A phenylalanine at the very end of the target chain marked this site, and the starting nanobody gathered five residues around it. The target was a HIRAN domain-containing protein from Clostridium, possibly a single domain of it. All structures and binding changes here were computed, and none was measured in the lab.

Target sequence: MDKNKHFLINLDNGGGIIRHIKNGSLGLPFNDEIYLLTVKVSGIKYYLEELSTKIKHKDKIILIREPENKYDKYAISVLNVKNEKIGYVPRDKNKIFSRIMDGGKVLTGEIRFIETYENGIDEIWIKIIMKDF

Starting nanobody (VHH): QWQLVESGGGLVQAGGSLRLSCTASGFPVSMFVMGWYRQTAGNEREWVAFIDDDGNTDYADSVEGRFTISRDNAKNTVYLQMNSLKPEDTAVYYCAALVGERARRGDYAYWGQGTPVTVSS

Numbering is sequential along each chain and follows no antibody scheme.

## Variant 1: D54E

D54E, in CDR2, was predicted to be very harmful. Asp54 had formed a salt bridge with target Lys60 while lying near the like-charged Glu110. Glutamate kept the charge, yet the nanobody could no longer be placed reliably, suggesting that the extra length fitted poorly.

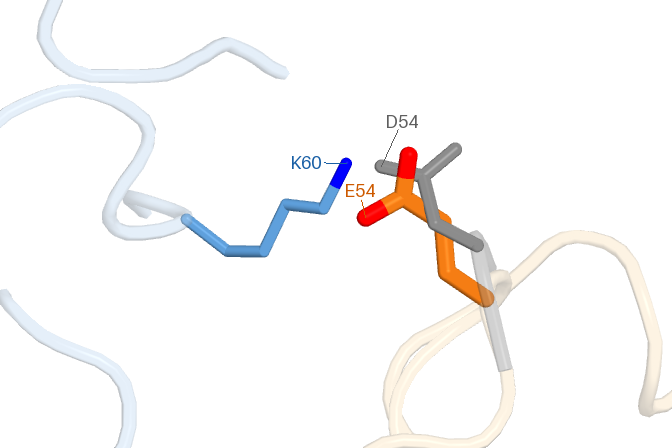
D54E beside target Lys60, with the old side chain in gray, the new one in orange and the target in blue. The close-ups each come from a single predicted structure, whose polar contacts are dashed; the text counts only contacts that most of the models share.

## Variant 2: F32M/G106L/Y108M

F32M/G106L/Y108M was expected to reduce affinity sharply. In CDR1, Phe32 had rested on target Val106, Thr108, Lys131 and Phe133. In CDR3, Tyr108 had met target Ile62 and Asn83, while Gly106 had no regular partner. No convincing complex remained, perhaps because two packing rings were lost at once.

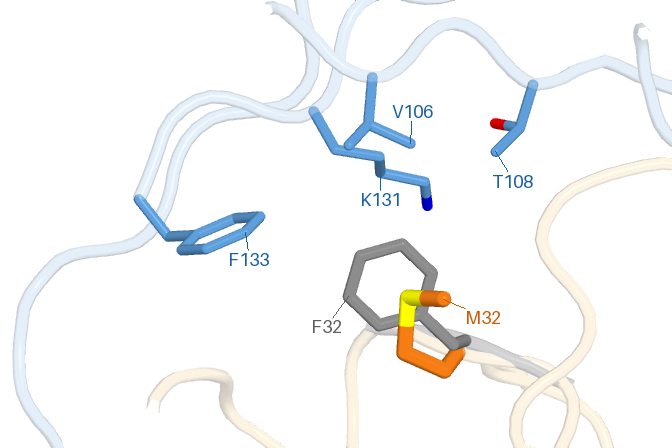
F32M, overlaid on the earlier pose, among target Val106, Thr108, Lys131 and Phe133.

## Variant 3: V33F

The CDR1 substitution V33F was predicted to do great harm. Valine had fitted against target Lys60 and Val81. The binding mode became uncertain with phenylalanine, whose ring may have been too large for that space.

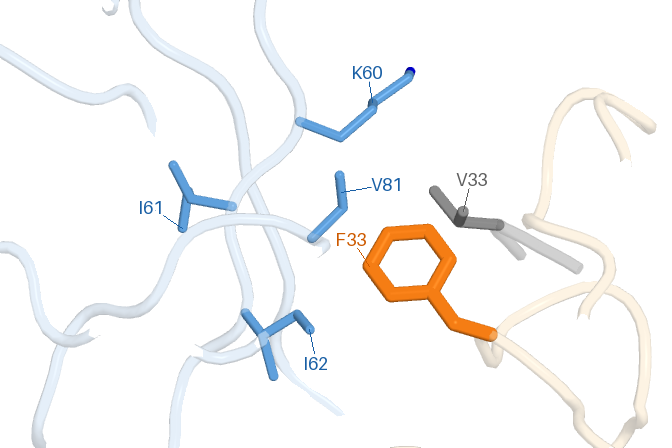
V33F with target Lys60, Ile61, Ile62 and Val81.

## Variant 4: L98P/E101W

L98P/E101W, in CDR3, was expected to enhance affinity and became the running best. Pro98 kept leucine's contact with target Ile62 but gave up Val81. Glu101 had lain against target Val106, whereas Trp101 only grazed it and Gly104.

Elsewhere, framework Tyr37 gained a hydrogen bond to the backbone of target Val81, binder Tyr108 reached target Ile64, and binder Asp54 was no longer close to target Glu110. Proline restricts the backbone and may have reseated the loop, but neither substitution was tested alone.

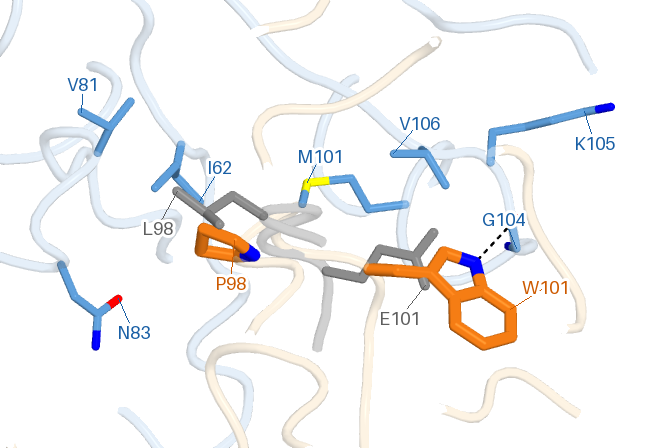
L98P/E101W with target residues including Ile62, Val81, Gly104 and Val106.

## Variant 5: V33E

A large loss of affinity was predicted for V33E. Glutamate might have paired with target Lys60, but replacing the valine that touched Lys60 and Val81 left no dependable pose. Partly burying a charge there was probably costly.

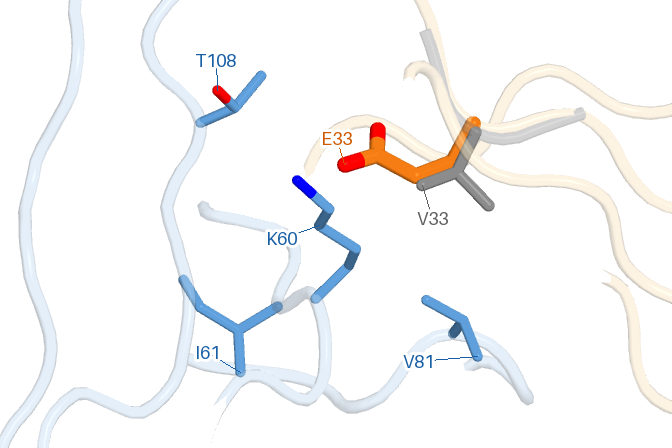
V33E, overlaid on the earlier pose, near target Lys60, Ile61, Val81 and Thr108.

## Variant 6: P98G/W101F

P98G/W101F was predicted to be strongly harmful. Pro98 had sat on target Ile62, while Trp101 had made only glancing contacts. The variant found no clear placement, plausibly because glycine removed both the packing and the stiffness of proline, although Phe101 may have contributed.

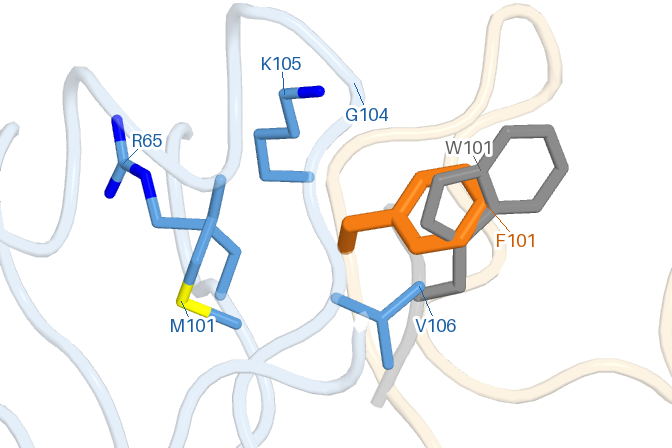
W101F near target Arg65, Met101, Gly104, Lys105 and Val106.

## Variant 7: P28M/D52K

With P28M/D52K, affinity was expected to fall steeply. Pro28 in CDR1 had leaned on target Phe133, and Asp52 in CDR2 on target Lys60. Repulsion between two lysines, a looser CDR1 or both could explain why no reliable complex emerged.

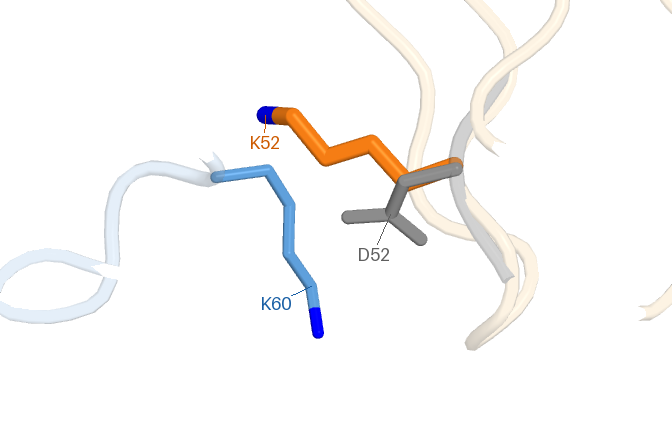
D52K, overlaid on the earlier pose, beside target Lys60.

## Variant 8: M31Q/F32I/Y108K

M31Q/F32I/Y108K was predicted to be harmful. Gln31 still touched target Phe133 but lost methionine's packing and backbone hydrogen bond with Lys131. Ile32 merely brushed target Val106 and Thr108, and Lys108 gave up tyrosine's contact with target Ile64. Binder Tyr37 also lost its hydrogen bond, so the interface thinned in several places together.

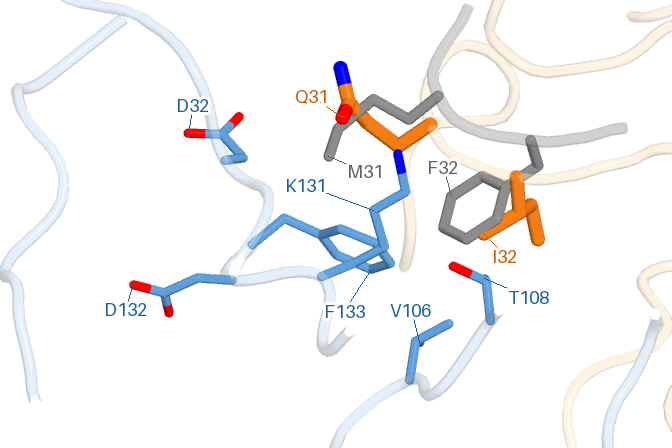
M31Q/F32I with target residues including Val106, Thr108, Lys131 and Phe133.

## Variant 9: F27M/M31H

The CDR1 pair F27M/M31H was expected to reduce affinity greatly. Both original residues had pressed against target Phe133, and Met31 had also engaged Lys131. The pose became unreliable, possibly because the terminal ring was better served by an aromatic neighbor at 27 and a flexible, nonpolar one at 31.

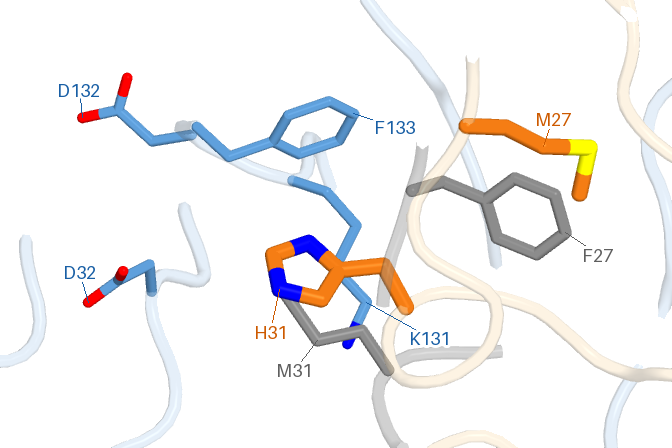
F27M/M31H beside target Asp32, Lys131, Asp132 and Phe133.

## Variant 10: F27H/V33A/D53T

F27H/V33A/D53T was predicted to be severely harmful. Asp53 in CDR2 had formed salt bridges with target Lys60 and Lys131, despite lying near Glu33, and neutral threonine could not replace them. The other substitutions changed residues that had covered target Phe133, Lys60 and Val81. With no trustworthy pose, their shares of the loss were unclear.

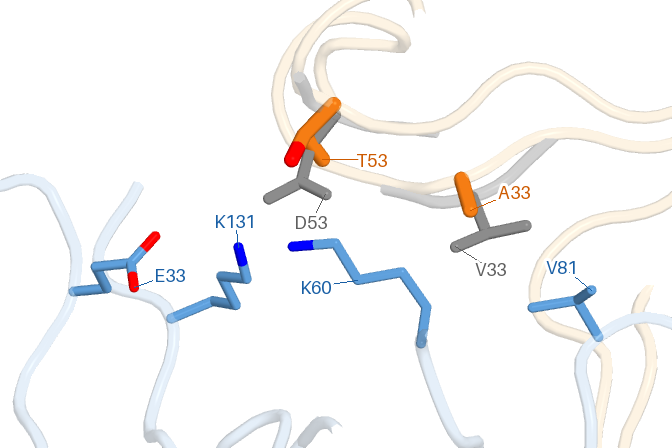
V33A/D53T, overlaid on the earlier pose, with target Glu33, Lys60, Val81 and Lys131.

## Variant 11: A103R/R105S/Y108F

A103R/R105S/Y108F, all in CDR3, was predicted to be helpful and was carried into the running best. Arg103 lightly touched target Pro67 and Glu68, where alanine had made no lasting contact, while Ser105 lost arginine's faint contact with Glu68. Phe108 lay on target Ile64 as tyrosine had. These small shifts did not clearly explain the gain.

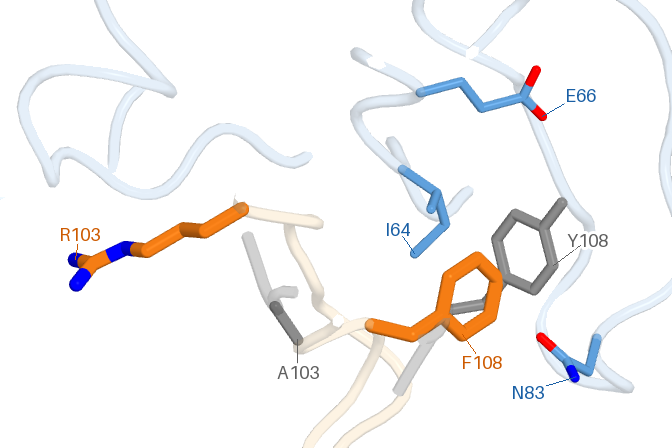
A103R/Y108F with target Ile64, Glu66 and Asn83.

## Variant 12: F50V/P98I

Much weaker binding was expected from F50V/P98I. Phe50 in CDR2 had covered target Val81, and Pro98 had met target Ile62. No settled pose remained: valine may have fallen short of Val81, and isoleucine may have reshaped CDR3.

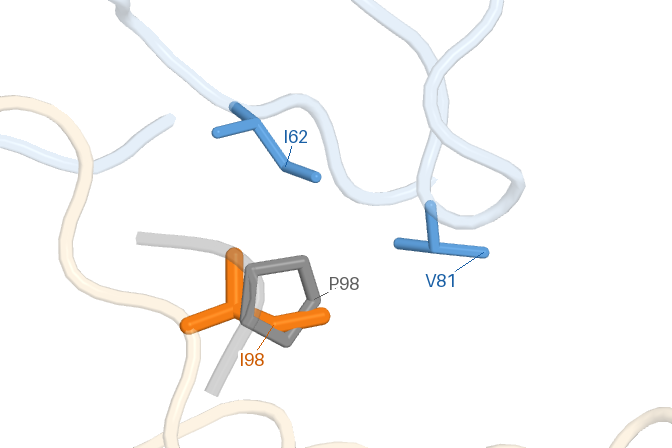
P98I beside target Ile62 and Val81.

## Variant 13: D52S/D54T

D52S/D54T was expected to reduce affinity. Ser52 preserved the contact with target Lys60, but Thr54 scarcely reached the lysine with which Asp54 had formed a salt bridge. Negative charge here seemed worth more than relief from the repulsion of target Glu110.

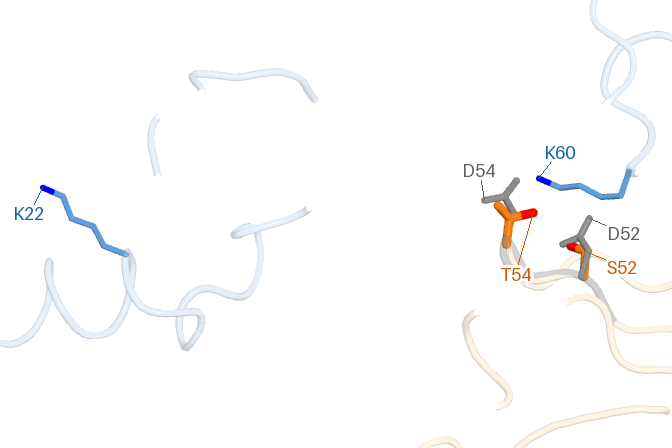
D52S/D54T near target Lys22 and Lys60.

## Variant 14: M31N

On its own, M31N was predicted to be very harmful. Binder Met31 had contacted target Asn31, Asp32, Lys131 and Phe133, with a backbone hydrogen bond to Lys131. The shorter, polar asparagine gave no credible complex, suggesting that methionine's reach and nonpolar surface mattered.

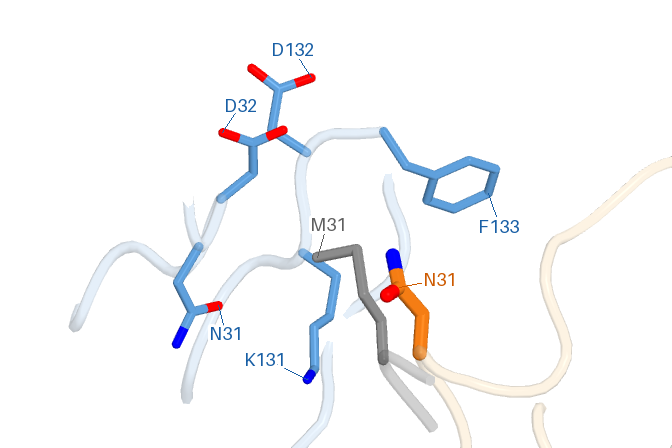
M31N among target Asn31, Asp32, Lys131, Asp132 and Phe133.

## Variant 15: M31T/V33E/P98L

M31T/V33E/P98L was expected to cut affinity heavily. The replaced residues had spanned the site, from target Phe133 through Lys60 and Val81 to Ile62, and the variant's placement was uncertain. V33E had already been very harmful alone in the predictions and may have sufficed here.

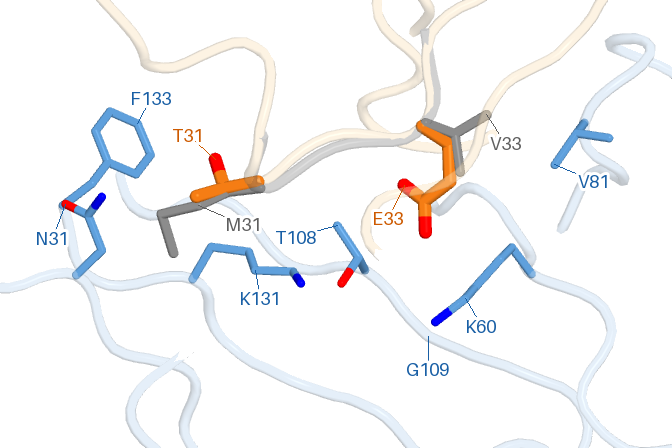
M31T/V33E, overlaid on the earlier pose, with target residues including Lys60, Val81, Lys131 and Phe133.

## Variant 16: P98I

P98I, now without F50V, was predicted to be highly harmful. Proline's contact with target Ile62 gave way to an ill-defined complex. Since leucine had supported a pose in the starting design, isoleucine's branching next to the backbone may have been the difficulty.

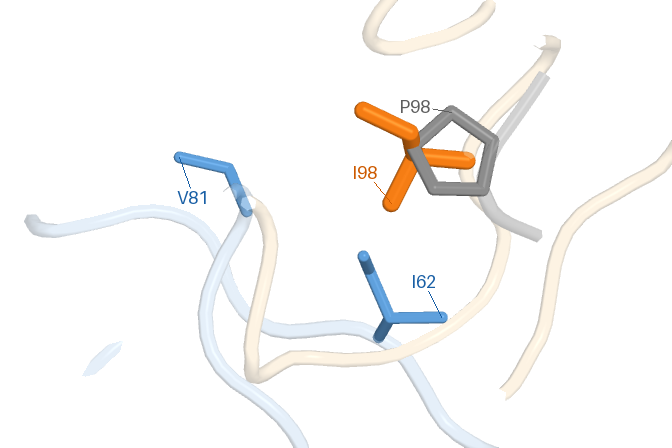
P98I, overlaid on the earlier pose, with target Ile62 and Val81.

## Variant 17: W101G

W101G was expected to enhance affinity and joined the running best. Tryptophan had by now only skimmed target Arg65, whereas glycine formed a backbone-to-backbone hydrogen bond with target Leu63. Binder Arg102 gained packing against target Asp102, and Phe108 against target Leu79 and Val81. Removing a bulky, little-used side chain apparently let CDR3 approach the target strand.

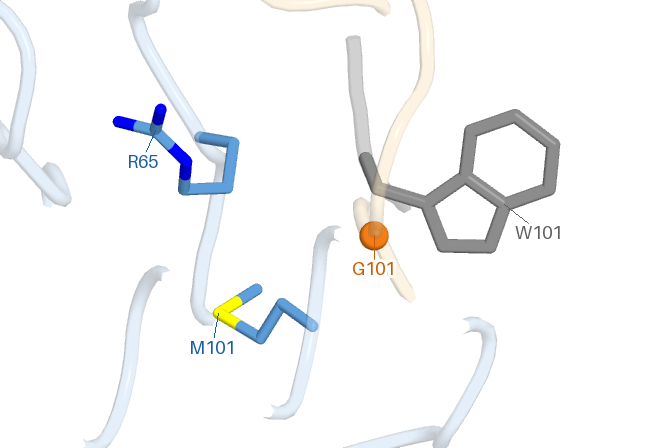
W101G near target Arg65 and Met101.

## Variant 18: F108I

For F108I, the prediction was a large drop in affinity. Phe108 had spread across target Ile62, Ile64, Leu79, Val81 and Asn83, while isoleucine kept only a faint contact with Asn83. A new contact between binder Arg102 and target Pro67 did not compensate. This largely hydrophobic patch seemed to need the breadth of a ring.

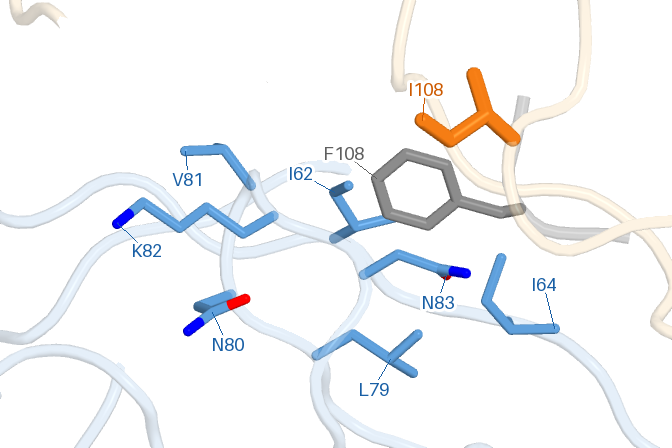
F108I with target residues including Ile62, Ile64, Leu79, Val81 and Asn83.

## The final design

The overall best was variant 17, carrying L98P/E101G/A103R/R105S/Y108F relative to the start, all in CDR3. It was predicted to bind far better than the starting nanobody, with moderate confidence in the modelled interface.

Final sequence: QWQLVESGGGLVQAGGSLRLSCTASGFPVSMFVMGWYRQTAGNEREWVAFIDDDGNTDYADSVEGRFTISRDNAKNTVYLQMNSLKPEDTAVYYCAAPVGGRRRSGDFAYWGQGTPVTVSS

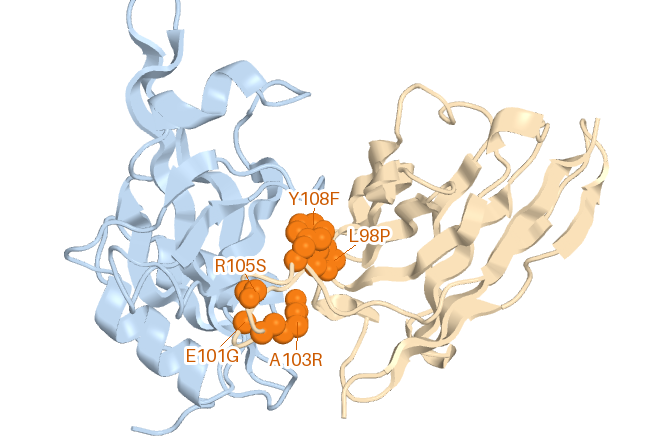
The final complex, with the target in pale blue, the binder in pale orange and the side chains that differ from the start as orange spheres.

## What this target wants from a binder

The predictions favored nonpolar packing on two patches. The one around target Phe133 and Val106 was met by binder Trp2, Phe27, Pro28, Met31 and Phe32, with the clearest evidence for a long, nonpolar side chain at 31. The one formed by target Ile62, Ile64, Leu79 and Val81 suited an aromatic ring at binder position 108, proline at 98 and a compact valine at 33, alongside Phe50 and the Tyr37 hydrogen bond.

They also favored short acidic side chains at binder positions 52 to 54, facing target Lys22, Lys60 and Lys131, and glycine at 101, where the backbone bonded to target Leu63. Binder Arg102 and Arg104 added polar contacts with target Asp102 and Glu68, though neither was varied.

Single substitutions argued against bulk or negative charge at binder position 33, a short polar residue at 31, a longer acid at 54, and isoleucine at 98 or 108. Removing the CDR1 rings or the CDR2 charges was also disfavored, but was tested only in combinations.